The target is a putative PEP-CTERM system TPR-repeat lipoprotein from Roseobacteraceae.

Target sequence: MNKMEHPVRTLNRLLAILCAGYVTFVGAAHAQGREDDARELLETLREAPVEEAARLTGEILERWSHSGSAALDYLLSRGRDALDAEDYGAAIEHLTALTDHAPDFAEGWNARGTAFFLTERFGLAAADLERALALNPNHFGALSGLGVIYERIDQPKAALQAFEEALKIHPHMEDVRAAVERLRAQTQGVAL

Starting binder: NRREKLKKRAKSYMKKYKKARKEDKDGGGDSDDDKKADELLFKFLYMWFLEAFLEAQEEEEEEE

Predicted structure:
């Protein structure tokens, strides 16, 4: 017994608690009018052929990237630039300023949660992604990210649920669908 | 240029992800192989979304 899995087991318990709270909160939260602005795009995405998926995904993400403030949108773009450059320290700095000044802006939390995942801070990542989902229940990126986190912390049933919810919103994520198929096979045997 | 770099990185991560999942499925993997697969899937999804966002932003700027 010399594996460094004590933090993972603690993280699993913390994330199981967050997962239970997450299910309750998803039914209560409603995003501001920005979710309404993207609603038609989301409906179109659900029924669109796969050839249109990337374009529609981009348009939806663009709508979700507007905070209502040019200065705050700039912080988001700086955080994303830093993520792309793999400068996670700078990304977290910019995105923390963003979430501090715009706590009701779902995309700020989603982007910082991404940065926390990429620096292996899974508890912080899950908390941020759950805040993004509380503000925007249709955030298929945050749901997909939570699915990966739950699988990483050995919670395959929670991972399956998160990925399935993401696919209900955005059915064209082939690799999420492959993960669902894999997780169904894995958890189906466990359920017996 | 930025988008093309993202596309190349996304393709690279997807290839690595599929390889890692194939090795895990064969039953020879350890917890490090599972962690690699999870990280690779996350990076792929993030870069795919970022590339799609940048394309939409460029199209919006061109329409102005």
């Amino acid at each position: 017994m010399n594996k460094m899995e004590h933090p993972v087991r603690t993280l699993n318990r913390l994330l199981a608690i967050l997962c239970a709270g997450y299910v309750t909160f998803v039914g209560a939260a409603h995003a501001q009018g920005r979710e309404d602005d993207a609603r038609e795009l989301l409906e179109t995405l659900r029924e669109a052929p796969v050839e249109e998926a990337a374009r529609l995904t981009g348009e939806i993400l663009e709508r979700w990237s507007h905070s209502g403030s040019a200065a705050l949108d700039y912080l988001l773009s700086r955080g994303r630039d830093a993520l792309d450059a793999e400068d996670y320290g700078a990304a977290i700095e910019h995105l923390t300023a963003l979430t501090d000044h715009a706590p009701d802006f779902a995309e700020g939390w989603n982007a910082r949660g991404t940065a926390f995942f990429l620096t292996e801070r899974f508890g912080l990542a899950a908390a941020d992604l759950e805040r993004a989902l509380a503000l925007n229940p249709n955030h298929f990126g945050a749901l997909s990210g939570l699915g990966v986190i739950y699988e990483r912390i050995d919670q395959p049933k929670a991972a399956l649920q998160a990925f399935e919810e993401a696919l209900k919103i955005h059915p064209h994520m082939e690799d999420v669908r492959a993960a669902v198929e894999r997780l169904r096979a894995q958890t189906q045997g466990v359920a017996l | 240029n930025r988008r093309e770099k993202l596309k190349k990185r996304a393709k690279s991560y997807m290839k690595k992800y599929k390889k890692a999942r194939k090795e895990d499925k064969d039953g020879g993997g350890d917890s490090d192989d599972d962690k690699k697969a999870d990280e690779l899937l996350f990076k792929f999804l993030y870069m795919w979304f970022l590339e799609a966002f940048l394309e939409a932003q460029e199209e919006e700027e061109e329409e102005e």

Every structure and binding outcome here is predicted by computation, not measured.

## Binder positions 2 and 18

What happens with histidine in place of Arg2 and leucine in place of Lys18, both in the first helix?

Predicted binding is far weaker, and the mutant has no reliable pose. Arg2 forms salt bridges with the target's Asp81 and Asp84, while Lys18 only grazes its Asp175. Histidine is shorter and mostly uncharged, but either swap could be responsible.

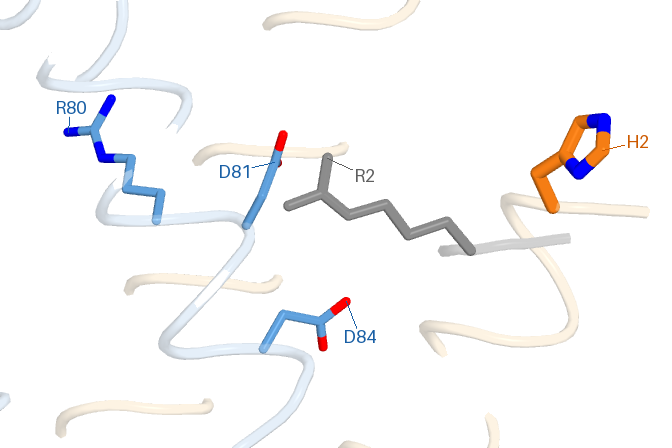
Histidine in place of Arg2, overlaid on the earlier pose near target Arg80, Asp81 and Asp84, with the old side chain gray, the new one orange and target residues blue. These views use one predicted model apiece and draw its polar contacts as dashes; the text follows the consensus of the predictions, so the two can differ.

## Binder positions 46 and 56

How does the second helix take histidine in place of Tyr46 and arginine in place of Ala56?

This mutant is far inferior by the score and cannot be placed with confidence. Tyr46 rests against the target's Leu83 and Thr114, and Ala56 against its Gly58 and Glu59. A smaller, more polar ring may cover the first site poorly, or arginine may crowd the second.

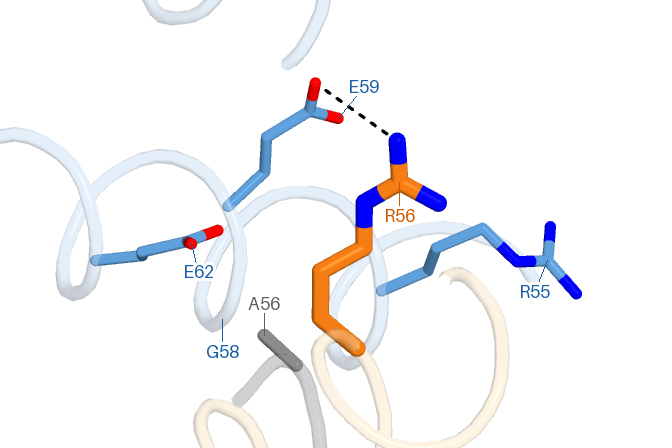
Arginine in place of Ala56, with target Arg55, Gly58, Glu59 and Glu62.

## Binder positions 6 and 42

What about phenylalanine in place of Leu6 and asparagine in place of Phe42?

Predicted binding becomes much weaker, leaving no dependable pose. Leu6 merely brushes the target's Asp84, but Phe42 nestles among its Thr114, Phe117, Leu118, Gly145 and Val148. Small, polar asparagine on that largely hydrophobic patch is the likelier cause.

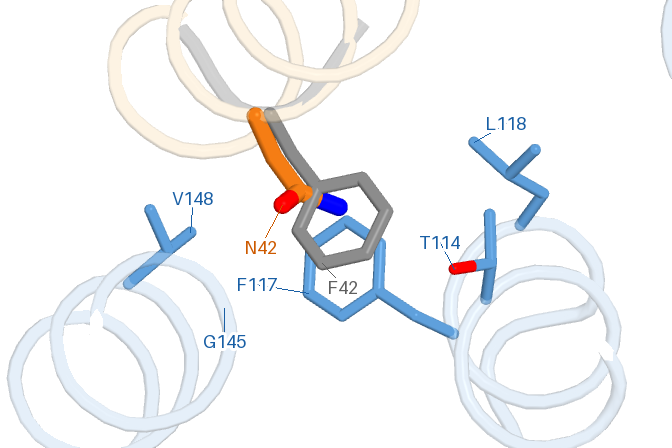
Asparagine in place of Phe42, overlaid on the earlier pose near target Phe117, Leu118 and Val148.

## Binder positions 36 and 38

What comes of leucine in place of both Lys36 and Asp38?

Modelled binding is far weaker, and the binder's position is uncertain. Lys36 has no lasting contact, while Asp38 lies against the target's Glu151 and Arg152. Leucine removes a like-charge pairing with Glu151, but may suit such polar surroundings poorly.

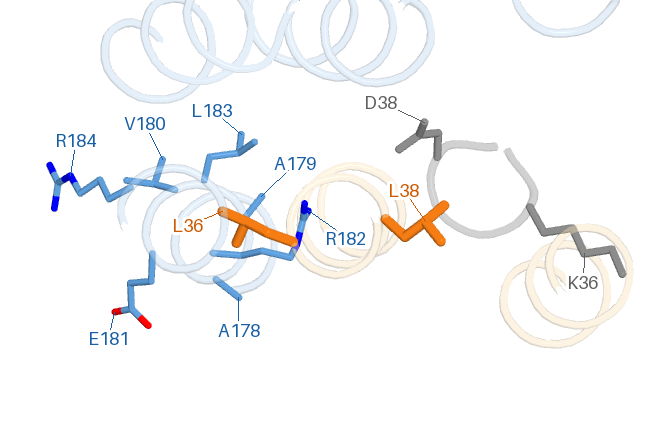
Leucine in place of Lys36 and Asp38, overlaid on the earlier pose with target Ala178 through Arg184.

## Binder positions 35 and 52

How do serine in place of Lys35 and asparagine in place of Ala52 fare?

The mutant is inferior by the score. Ser35 still touches the target's Arg152, without lysine's like charge. Ala52 skims the target's Ala54, Thr57 and Gly58, whereas Asn52 presses on Ala54. The binder's Trp48 trades target Met173 for Ala54 and Thr57, suggesting a shift, though no contact clearly explains the decline.

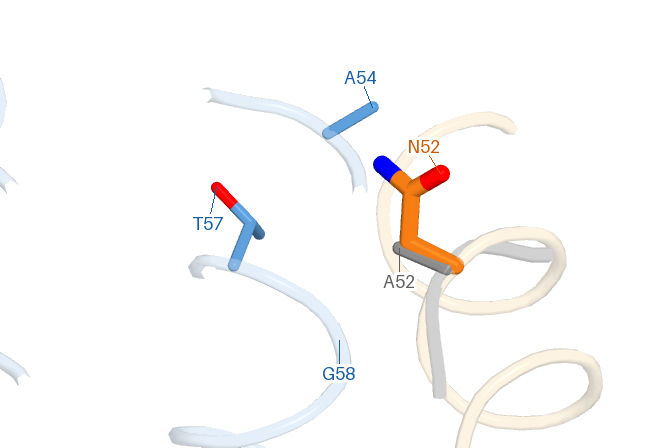
Asparagine in place of Ala52, with target Ala54, Thr57 and Gly58.

## Binder positions 39 and 41

What follows from serine in place of Glu39 and isoleucine in place of Leu41?

Far weaker predicted binding follows, with no trustworthy pose. Glu39 sits near the target's like-charged Glu120, so removing its charge looks harmless. Leu41 leans on the target's Val148, where isoleucine's different branching might fit badly. Both replacements also favor helices less.

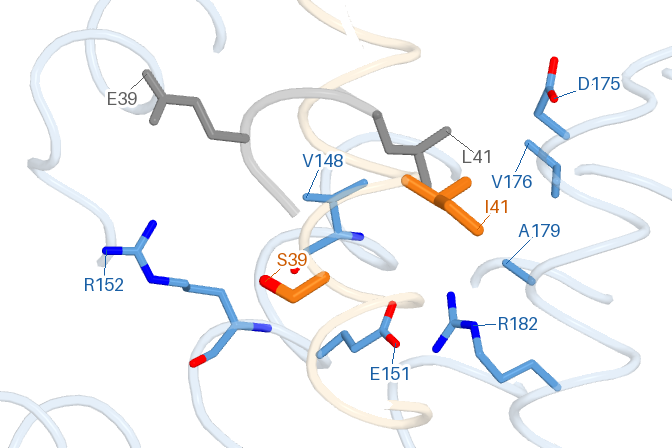
Serine in place of Glu39 and isoleucine in place of Leu41, overlaid on the earlier pose near target Val148, Glu151 and Arg152.

## Binder positions 2 and 52

And serine in place of Arg2, with tyrosine in place of Ala52?

By the score this is far inferior, and no clear pose emerges. Serine cannot reproduce arginine's salt bridges to the target's Asp81 and Asp84. Tyrosine may also be too bulky where alanine just reaches the target's Ala54, Thr57 and Gly58.

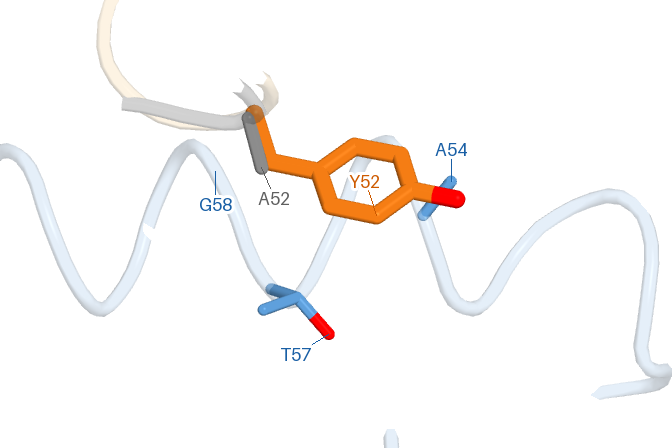
Tyrosine in place of Ala52, with target Ala54, Thr57 and Gly58.

## Binder positions 46 and 49

What is the effect of glutamine in place of Tyr46 and valine in place of Phe49?

Computed binding is much weaker, without a settled pose. Two rings go at once: Tyr46 from the target's Leu83 and Thr114, and Phe49 from its Thr57, Leu61, Phe140, Gly141 and Met173. Both mutants lacking Tyr46 do badly, hinting that it matters.

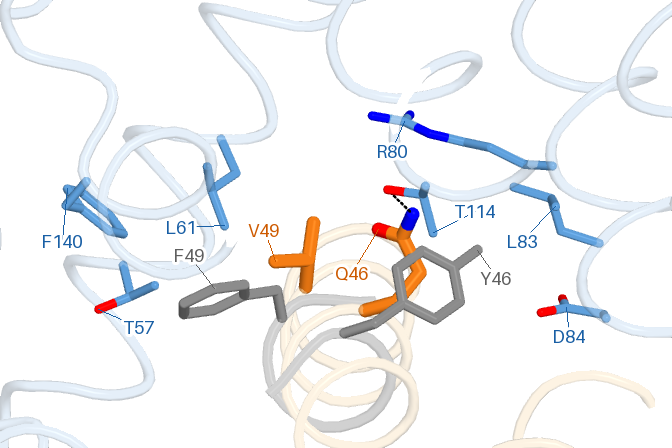
Glutamine in place of Tyr46 and valine in place of Phe49, with target Leu61, Leu83, Thr114 and Phe140.

## Binder positions 21 and 44

Where do methionine in place of Arg21 and valine in place of Phe44 lead?

They give far weaker predicted binding and an unresolved pose. Arg21 forms a salt bridge with the target's Glu151, despite lying against its Arg182, and methionine cannot keep that bridge. Phe44 hardly meets the target's Asp175, but could help support the binder's fold.

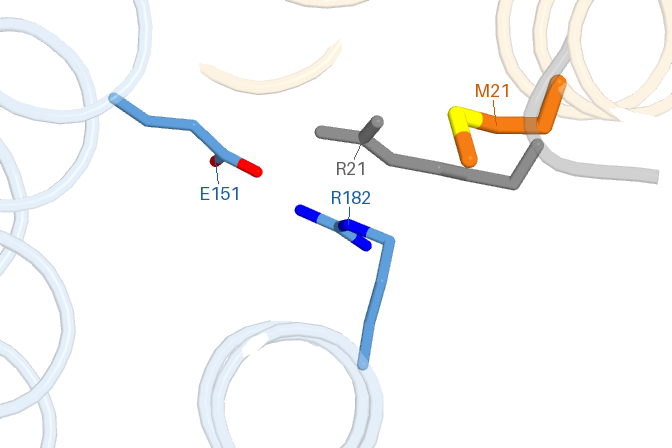
Methionine in place of Arg21, with target Glu151 and Arg182.

## Binder positions 49 and 50

What happens with asparagine in place of Phe49 and arginine in place of Leu50?

Predicted binding is stronger, making this the best design so far. Leu50 only grazes the target's Asp84, whereas Arg50 forms salt bridges with both Asp81 and Asp84, despite the nearby target Arg80. The binder's Tyr46 gains a hydrogen bond to Asp84 as its Arg9 loses a bridge there. Asn49 keeps only target Leu61 from phenylalanine's broad footprint, so the new charge pairing probably drives the gain.

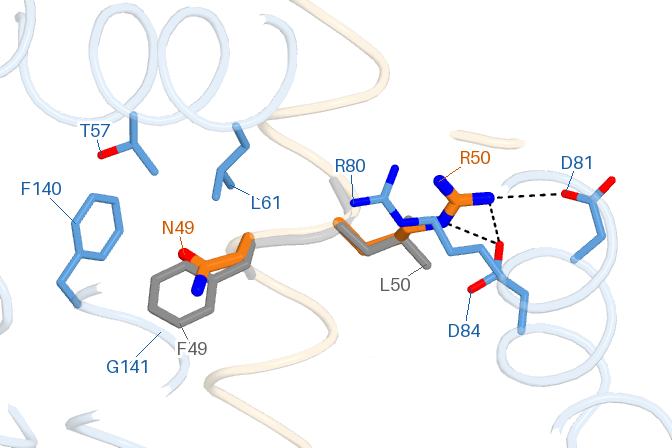
Asparagine in place of Phe49 and arginine in place of Leu50, with target Leu61, Arg80, Asp81 and Asp84.

## Binder positions 53 and 60

How does that design respond to leucine in place of Phe53 and lysine in place of Glu60?

The mutant is superior by the score, and both swaps are kept. Leu53 retains phenylalanine's contacts with the target's Leu61 and Glu62, exchanging its Ser65 for Arg80. Lys60 turns a like-charge pairing with target Glu62 into a salt bridge, a plausible source of the improvement.

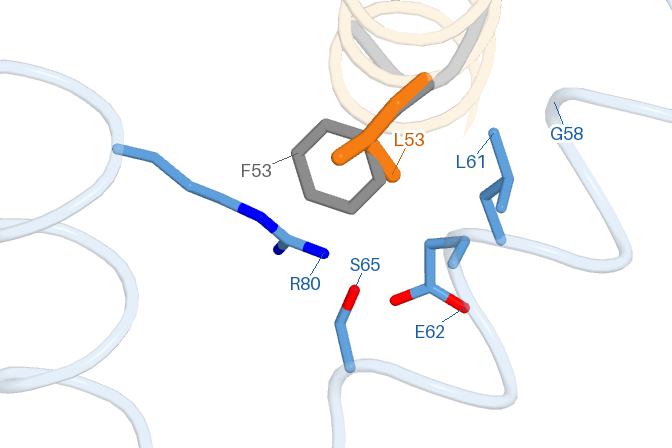
Leucine in place of Phe53, with target Leu61, Glu62, Ser65 and Arg80.

## Binder positions 38 and 39

What do asparagine in place of Asp38 and arginine in place of Glu39 bring?

They bring stronger predicted binding, and this becomes the best design so far. Asn38 sheds aspartate's like-charge pairing with the target's Glu151, stays against its Arg152 and hydrogen-bonds to its Val148 backbone. Glu39 now scarcely reaches target Phe117, whereas Arg39 lies on target Leu118 and bonds to its backbone. Both new side chains can donate hydrogen bonds, which the acids ordinarily cannot.

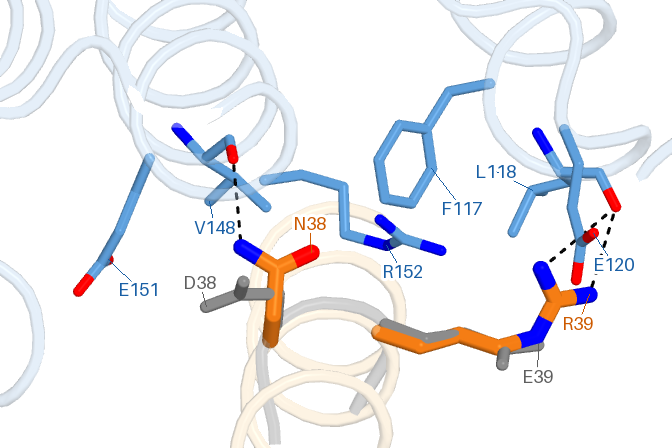
Asparagine in place of Asp38 and arginine in place of Glu39, with target Leu118, Val148, Glu151 and Arg152.

## Binder positions 52 and 62

What about aspartate in place of Ala52 and alanine in place of the binder's Glu62?

Predicted binding is about the same, so neither swap is kept. Asp52 adds the target's Ala54 to alanine's contact with its Thr57, while the binder's Leu53 loses target Arg80. Binder position 62 makes no consistent contact either way.

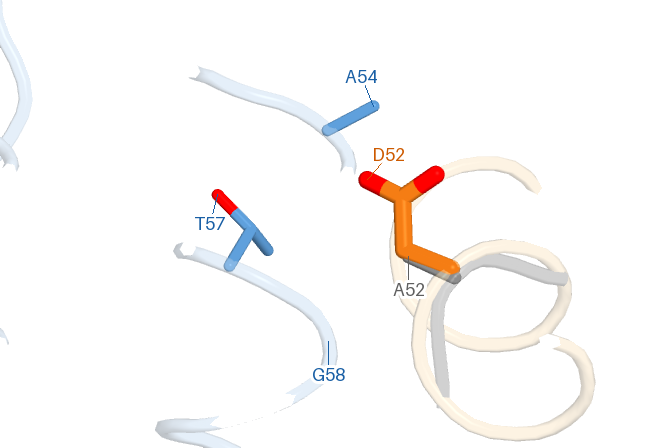
Aspartate in place of Ala52, with target Ala54, Thr57 and Gly58.

## Binder positions 52 and 56

And if aspartate in place of Ala52 comes with threonine in place of Ala56?

The mutant is far inferior by the score to the best design so far. Position 52 loses the target's Thr57, and position 56 leaves its Gly58, only brushing its Glu62. The binder's Arg9 and Tyr13 lose target Glu86, and its Phe42 loses target Leu118. Enlarging both alanines may unseat the helix.

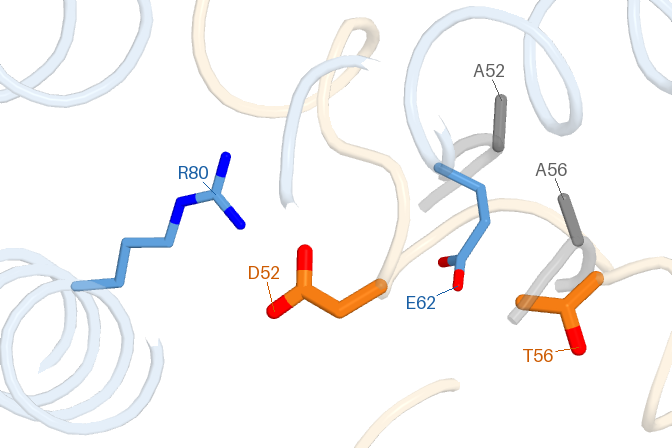
Aspartate in place of Ala52 and threonine in place of Ala56, with the old binder overlaid on the new pose near target Glu62 and Arg80.

## Binder positions 2 and 56

How does threonine in place of Ala56 fare alongside glutamine in place of Arg2?

By the score it is roughly level, and the best design so far stands. Gln2 replaces two salt bridges with a hydrogen bond to the target's Asp84. Thr56 keeps the target's Gly58, adds its Glu59 and Glu62, and bonds to that Glu59's backbone. Threonine at 56 and aspartate at 52 thus each seem tolerable, but not together.

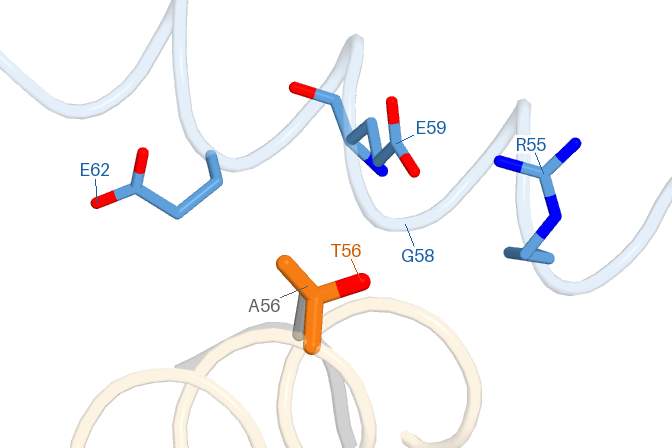
Threonine in place of Ala56, with target Gly58, Glu59 and Glu62.

## Binder positions 21 and 50

What results from glutamate in place of Arg21 and tyrosine in place of Arg50?

Modelled binding is far weaker, with no credible pose. Glutamate would remove Arg21's like-charge pairing with the target's Arg182, though it could repel its Glu151. Tyrosine cannot make Arg50's salt bridges to target Asp81 and Asp84, probably a serious loss.

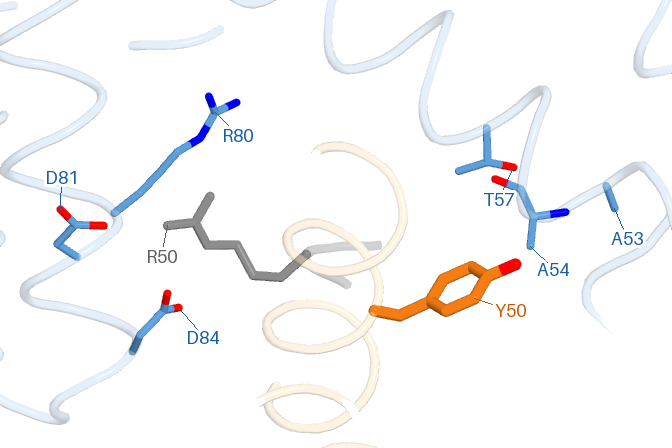
Tyrosine in place of Arg50, overlaid on the earlier pose near target Arg80, Asp81 and Asp84.

## Binder positions 42 and 52

What happens with proline in place of Phe42 and isoleucine in place of Ala52?

Predicted binding is much weaker. Ile52 keeps alanine's contact with the target's Thr57, but Pro42 retains only Phe117 from the ring's target patch. The binder's Met14 and Lys35 also lose target Asp175 and Arg152, respectively. Lost packing and proline's tendency to break helices are the likely causes.

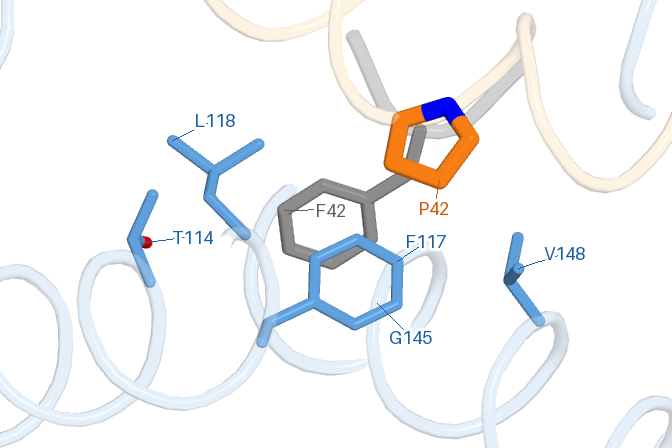
Proline in place of Phe42, with target Thr114, Phe117, Leu118, Gly145 and Val148.

## What the target wants

The best design overall carries Asn38, Arg39, Asn49, Arg50, Leu53 and Lys60. It has a confidently modelled interface and far stronger predicted binding than the start.

Final binder: NRREKLKKRAKSYMKKYKKARKEDKDGGGDSDDDKKANRLLFKFLYMWNREALLEAQEEKEEEE

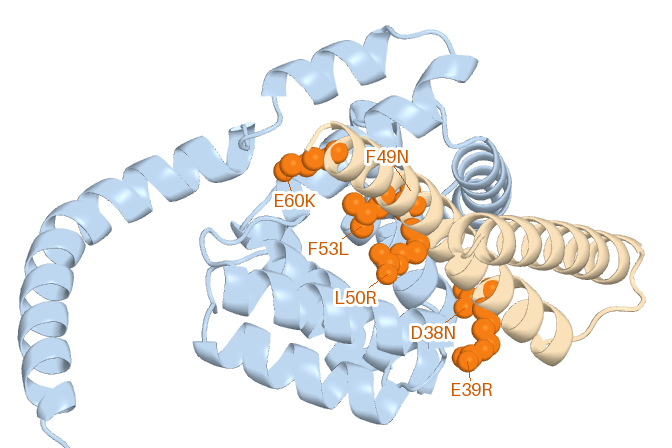
The final complex, with the target pale blue, the binder pale orange and changed side chains as orange spheres.

Because the swaps come in pairs, preferences at single positions are inferences. The predictions favor a large hydrophobic ring at binder position 42, on the target's Phe117, Leu118 and Val148, and tyrosine at 46, by its Leu83 and Asp84. Leucines at 41 and 45 extend this packing, while 49 and 53 can do without rings.

Around that core, they favor arginine at binder position 50 for the target's Asp81 and Asp84, lysine at 60 for its Glu62, and hydrogen-bond donors at 38 and 39 for its backbone. Binder Arg21 seems best kept, while Arg2 can give way to glutamine, at least alongside Thr56.

They argue against acids facing the target's acidic residues, removing the binder's rings at 42 or 46, proline within the second helix, and enlarging positions 52 and 56 together.